Nanobody substitutions against a Bacillaceae DNA repair methyltransferase

The target is methylated-DNA--[protein]-cysteine S-methyltransferase from Bacillaceae.

Target sequence: MNKGFFDQVYDLVAQIPRGHVVSYSQVAGMLEQPHNARVVGWAMRQSPPERNLPSHRVVKKSGELAPGFKNQRHLLEQEGVTFDQKGRVQMKQHNWNR

Starting nanobody, numbered sequentially along the chain: QVQLVESGGGLVQAGGSLRLSCAASGFTFSSRDMGWYRQAPGKQRELVAAISDSGITYYADFVKGRFTISRGNAKNTVYLQMNSLSVEDTAVYYCATVFADSHEPTDDEYWGQGTQVTVSS

Backbone model:
Amino acid sequence: MNKGFFDQVYDLVAQIPRGHVVSYSQVAGMLEQPHNARVVGWAMRQSPPERNLPSHRVVKKSGELAPGFKNQRHLLEQEGVTFDQKGRVQMKQHNWNR
Amino acid sequence: QVQLVESGGGLVQAGGSLRLSCAASGFTFSSRDMGWYRQAPGKQRELVAAISDSGITYYADFVKGRFTISRGNAKNTVYLQMNSLSVEDTAVYYCATVFADSHEPTDDEYWGQGTQVTVSS
Repeated sequence: MNKGFFDQVYDLVAQIPRGHVVSYSQVAGMLEQPHNARVVGWAMRQSPPERNLPSHRVVKKSGELAPGFKNQRHLLEQEGVTFDQKGRVQMKQHNWNR
Repeated sequence: QVQLVESGGGLVQAGGSLRLSCAASGFTFSSRDMGWYRQAPGKQRELVAAISDSGITYYADFVKGRFTISRGNAKNTVYLQMNSLSVEDTAVYYCATVFADSHEPTDDEYWGQGTQVTVSS
């Protein structure tokens, strides 16, 4: 099956469990493209609304949220995700390490 | 203010080539990811190609090696070389800033006015 890379990103992101997060570089690594975290970020920006992806569960490696996603923190908090004083996701508690 | 001005579009025979240019002003071009999008009548706008501030590129699957994105930071210009054009490539092509969710915040998304590319059979 020859899915495009954007579609592979979307399929993987759809699997992230409630209450967990992954980084852009983790997604790239899981798709065997470890040097293409930036392209993962471009794919997330282009995600089709009809796929209803849990896009809020993708964060920076540090736990920082996506700059243009104003509701991201609220959505993560509804899932029990916690944050440090600088507004970063507590990655040790919430990172999906698969 | 901010301007993105596309040029190089037009009418071309199938199998032909066009080179699109996009001149940028009013922002720090060398620090921004740039891209080319297209929109055909009745279709949604779609990403064609993108290039990061450091030169990392991406191409949509339908490009199939026919197009090349590049940038000249000294000229504040992004380019799209389009080869082996077919009727399916007919669209308005837009130059725009591209955001990856991992980049530092900017509230501003900039788009050009578009340039028509028409491929005749």

Every structure and binding outcome here is computed rather than measured.

The first candidate puts proline in place of the binder's F99, A100 and D107, and is predicted to weaken binding. In this loop, CDR3, F99 rests against target R45 and A100 against target G41, while D107 has no stable partner. The variant yields no reliable pose, so the cause is unclear, and the starting design remains the current lead.

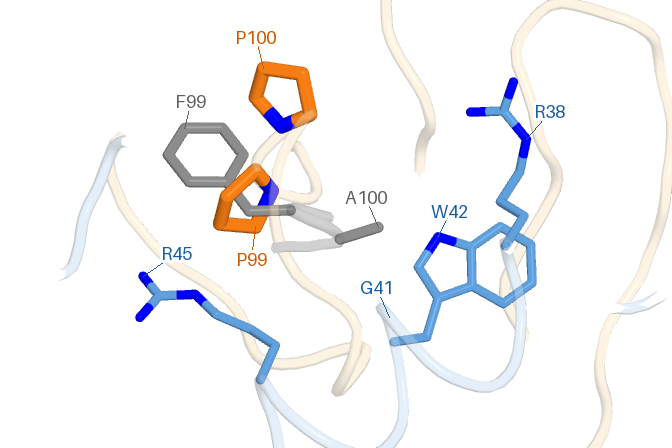
Prolines at binder positions 99 and 100, overlaid on the earlier pose near target G41 and R45, with old side chains gray, new ones orange and target residues blue. Here and below, any dashes link polar atoms that lie close in one sampled model; some don't hold up in repeat predictions, and the text doesn't count them.

For D to G at position 101, the predicted binding outlook is positive. The aspartate lies against target Y24, whereas glycine makes a backbone-to-backbone hydrogen bond with target G41, perhaps because its flexibility lets this version of the loop approach the helix. This becomes the current lead.

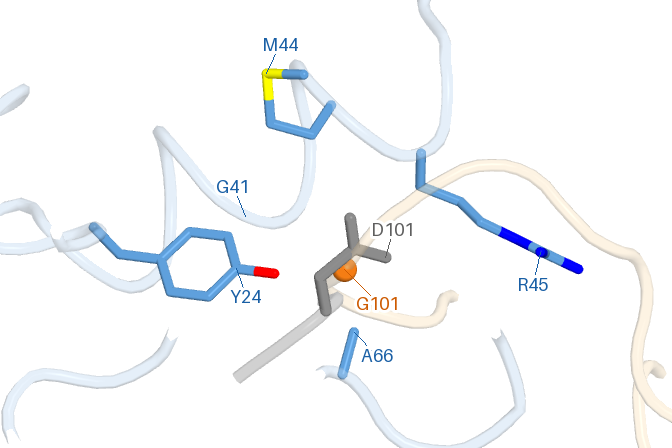
D to G at position 101, near target Y24 and G41.

With D to G at position 33, modelled recognition of the target is far poorer than in the current lead. This CDR1 aspartate forms a salt bridge with target R38 and a hydrogen bond with target W42. Glycine offers neither side-chain interaction, which probably explains why no convincing pose emerges.

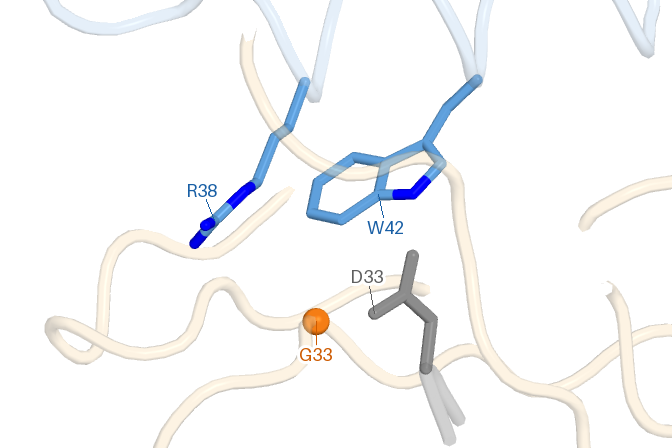
D to G at position 33, near target R38 and W42.

Changing V to Y at position 98 weakens predicted binding. Tyrosine keeps valine's contact with target W42 and reaches R45, but the pose shifts. Despite new hydrogen bonds to target Y24 and R45, binder A100 and G101 both lose their hold on target G41, suggesting that the ring displaces CDR3.

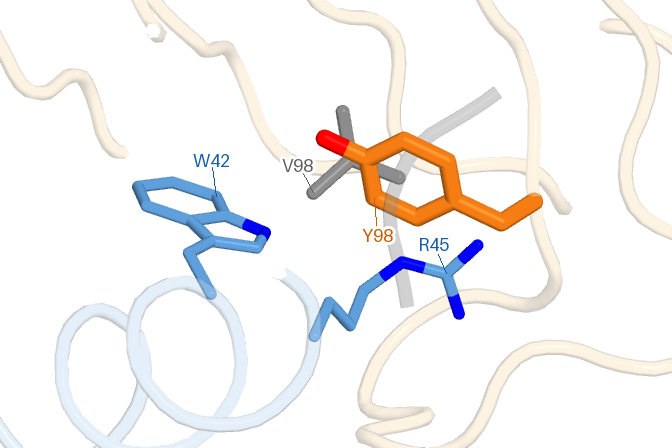
V to Y at position 98, near target W42 and R45, with the old binder overlaid on the new pose.

Pairing D to P at position 53 with A to P at position 100 gives a negative computed outlook. In CDR2, the salt bridge from D53 to target R38 dwindles to a glancing contact, while P100 still meets target G41. The lost charge is a plausible cause, though the substitutions are not separated.

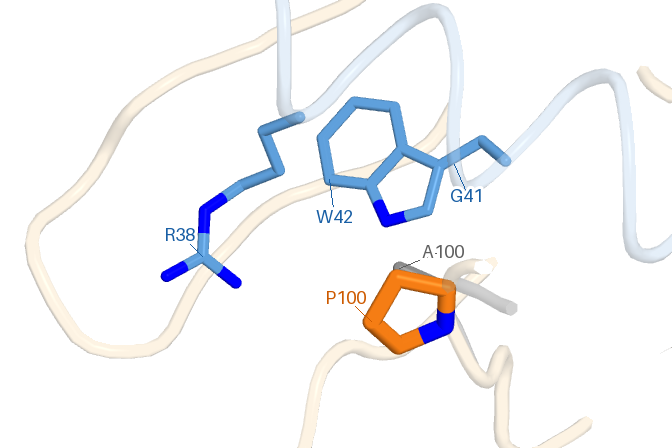
A to P at position 100, near target R38, G41 and W42.

In the candidate with A to V at position 50 and V to I at position 98, predicted recognition is poorer. Both larger side chains still meet target W42, and isoleucine also reaches target Q46. No lost contact explains the result, although crowding around the tryptophan is possible.

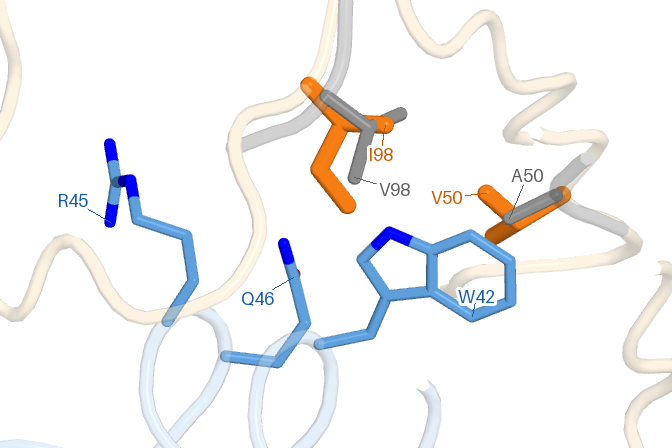
A to V at position 50 and V to I at position 98, near target W42 and Q46.

Substituting A to L at position 100 is expected to weaken binding greatly. Alanine sits against G41 in a target helix, and the leucine variant cannot be placed reliably. Glycine lets a partner come very close to the backbone, so there may be room for little more than a methyl group.

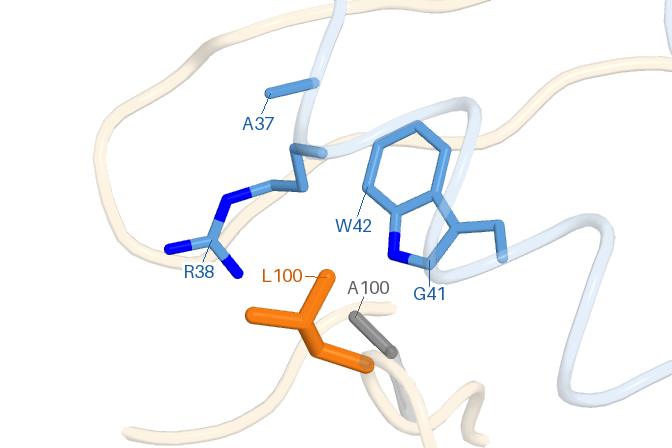
A to L at position 100, near target R38, G41 and W42.

For D to F at position 53, the modelled outlook is negative. The ring lies against target R38 but cannot replace the salt bridge, and gains elsewhere with target Q46 and Y24 do not compensate. This arginine appears to prefer a charged partner.

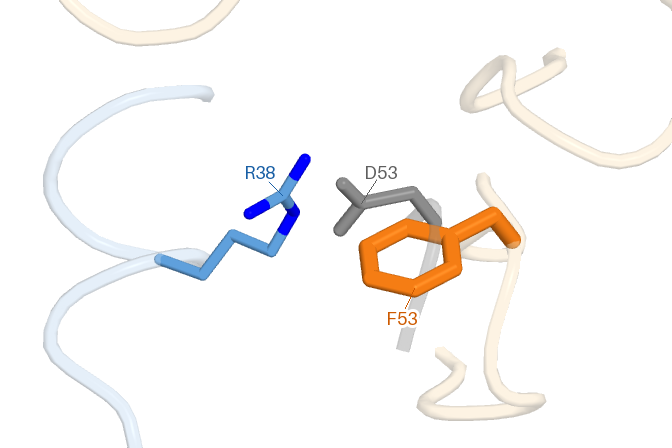
D to F at position 53, beside target R38.

With D to W at position 33 and Y to W at position 58, computed recognition is much poorer. In the current lead, D33 bonds to target R38 and W42, while Y58 in CDR2 covers target F6, V39 and W42. No dependable pose results, and either bulky indole could be responsible.

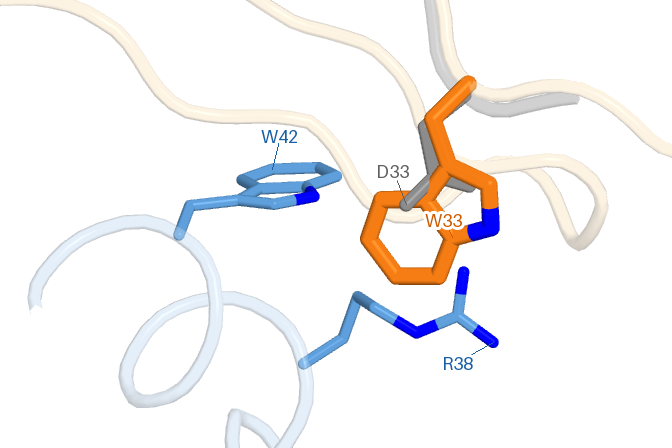
D to W at position 33, overlaid on the earlier pose near target R38 and W42.

Changing A to N at position 100 sharply weakens predicted binding. Alanine's fit against target G41 gives way to an uncertain pose. Since polar asparagine fares like hydrophobic leucine, size seems a likelier problem than polarity.

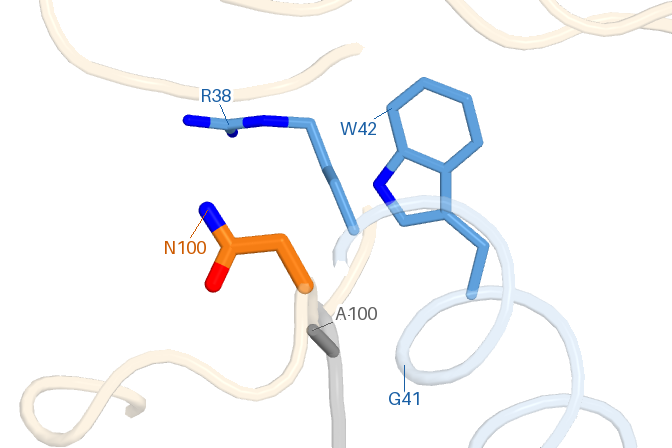
A to N at position 100, near target R38, G41 and W42.

For H to P at position 103 with E to V at position 104, the predicted outlook is positive. Histidine meets only target F69, whereas proline also reaches M44 and S55. Valine trades a backbone hydrogen bond to target R45 for contact with G68 and F69. Binder S102 gains a hydrogen bond to the target's P67 backbone, as binder G101 loses its bond to G41. Nonpolar side chains seem to suit this largely hydrophobic patch, and both pass into the current lead.

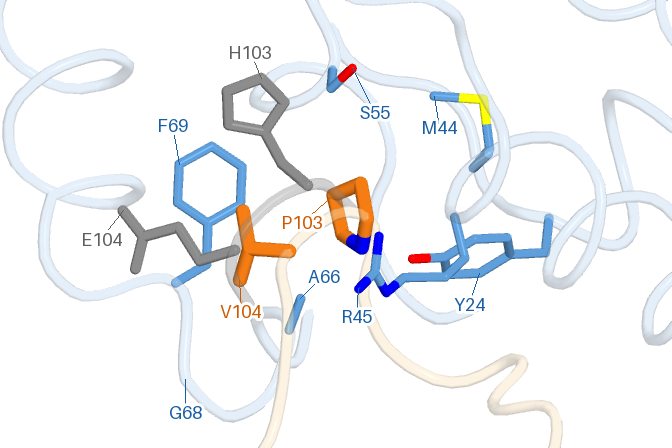
H to P at position 103 and E to V at position 104, near target M44, S55, G68 and F69.

With F to P at position 99 and A to P at position 100, modelled recognition falls far below the current lead's. Position 99 loses its light contacts with target G41, W42 and R45, and position 100 leaves G41 and only grazes R38 and K60. Binder V98 also leaves target W42, and binder S102 leaves P67, suggesting that consecutive prolines distort the loop.

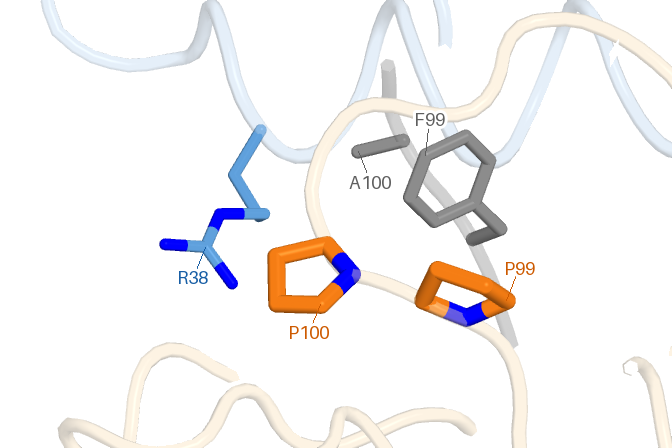
Prolines at binder positions 99 and 100, near target R38, with the old binder overlaid on the new pose.

Together, S to Y at position 52, Y to L at position 58 and A to W at position 100 are predicted to weaken binding severely. The original residues cover target F6, R38, V39, G41 and W42, and the variant has no trustworthy pose. Excess bulk at 100 would fit the earlier single substitutions, but the CDR2 changes may contribute.

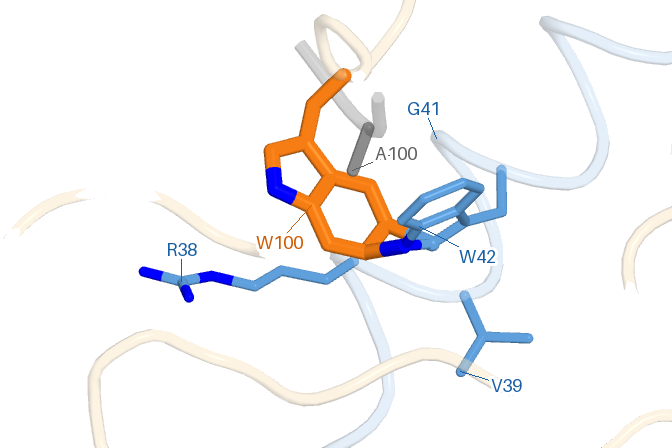
A to W at position 100, near target R38, G41 and W42.

For S to Y at position 52, V to L at position 98 and V to Q at position 104, the computed outlook is strongly negative. Tyrosine and leucine retain contact with target W42, but glutamine abandons target G68 and F69 and merely brushes R45. The pose shifts, breaking hydrogen bonds from binder D33 and Y37 to target W42 and Q46, respectively. Added bulk around W42 may be pushing the binder aside.

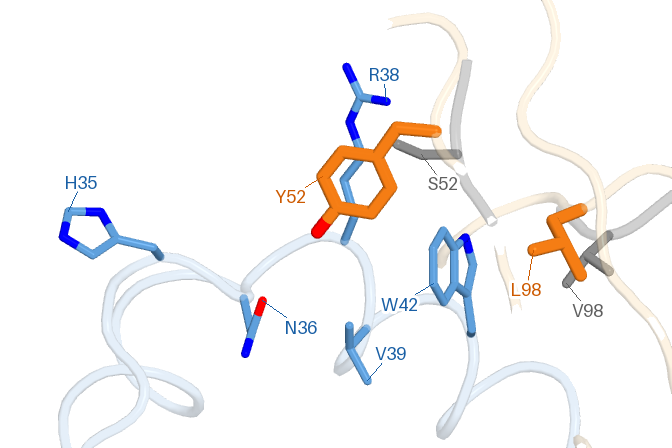
S to Y at position 52 and V to L at position 98, near target R38 and W42.

With S to V at position 52, A to R at position 100 and P to W at position 103, predicted recognition is far poorer. All three enlarge residues that fit against the target, at W42, G41 and the M44 patch respectively. Crowding is plausible, but there is no reliable pose to show it.

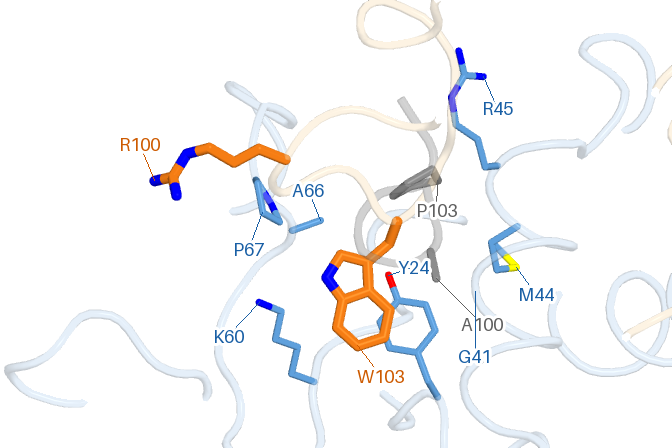
A to R at position 100 and P to W at position 103, overlaid on the earlier pose near target G41 and M44.

Combining A to P at position 100 with V to E at position 104 weakens modelled binding. Proline keeps target G41 but loses R38, and glutamate gives up target G68 and F69 to skim R45. Neighboring binder residues lose target P67 and M44, consistent with a charge being unwelcome on that patch, though proline may share the blame.

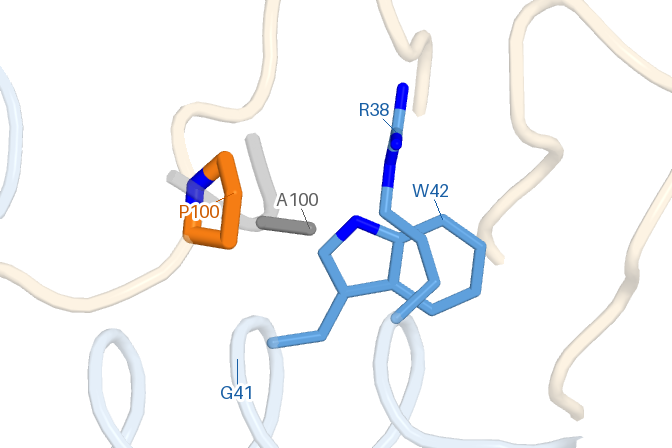
A to P at position 100, near target R38, G41 and W42.

For A to P at position 100 with E to D at position 109, the predicted outlook is strongly negative. The shorter acid preserves the salt bridge to target R45, while proline keeps target R38 but loses G41. Binder S102, V104 and P105 lose contacts with target P67, G68 and R45, so either substitution may be pulling CDR3 out of position.

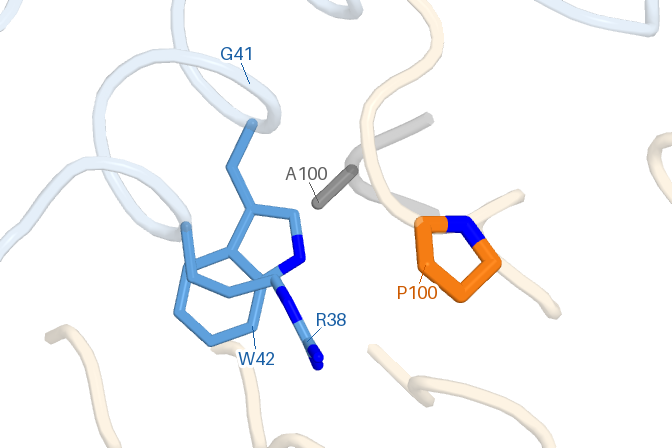
A to P at position 100, beside target R38, G41 and W42.

With V to I at position 98, F to P at position 99 and G to D at position 101, computed recognition is greatly improved. Isoleucine stays against target W42, and proline settles onto target R45, which phenylalanine only grazed. Where glycine made faint contacts, D101 forms a backbone hydrogen bond to target Y24, contacts P67 and makes a salt bridge with K60, although binder A100 loses target G41. Aspartate fared worse than glycine earlier, so its value probably depends on the surrounding loop. All three substitutions are kept, and none can take the credit alone.

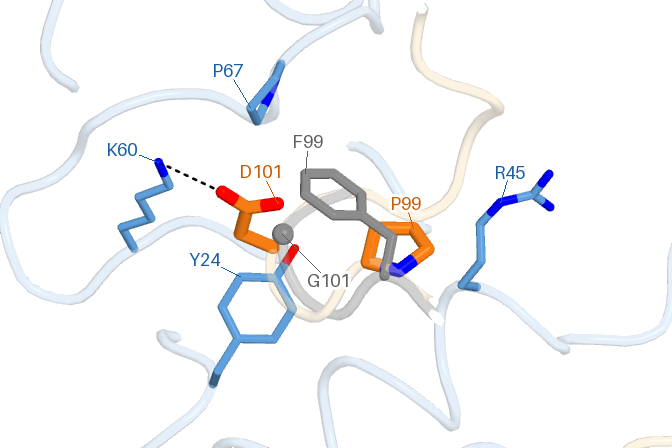
F to P at position 99 and G to D at position 101, near target Y24, R45, K60 and P67.

This last candidate is the best overall, with a confidently modelled interface and predicted binding far better than the starting design's.

Final sequence: QVQLVESGGGLVQAGGSLRLSCAASGFTFSSRDMGWYRQAPGKQRELVAAISDSGITYYADFVKGRFTISRGNAKNTVYLQMNSLSVEDTAVYYCATIPADSPVPTDDEYWGQGTQVTVSS

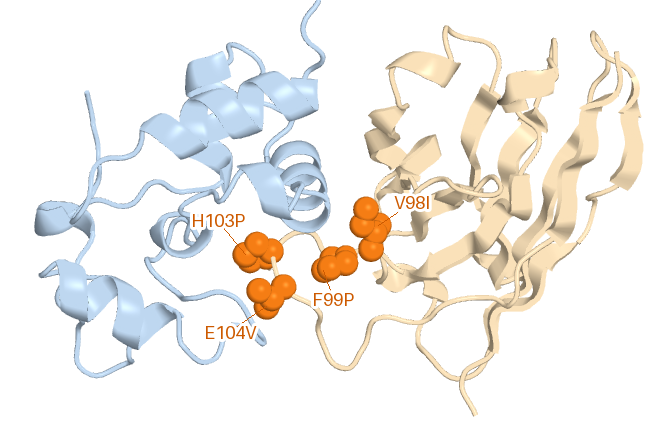
The final complex, with the target pale blue, the binder pale orange and side chains that differ from the start as orange spheres.

The predictions favor a binder that holds target R38 between acidic residues at positions 33 and 53, and surrounds target W42 with small A50 and S52, aromatic Y58 and a branched aliphatic residue at 98. The binder's framework residues Y37 and L47 extend this surface to target Q46 and F6, while its E109 pairs with target R45. In CDR3, they favor compact nonpolar P103 and V104 around target F69 and, in that setting, the combination of I98, P99 and D101, with the acid reaching target K60.

Position 100 is best left as alanine, since every candidate that replaces it has weaker predicted binding. The models also argue against removing the acids at 33 and 53, placing bulky side chains beside target W42 and, less certainly, putting a polar residue back at 104.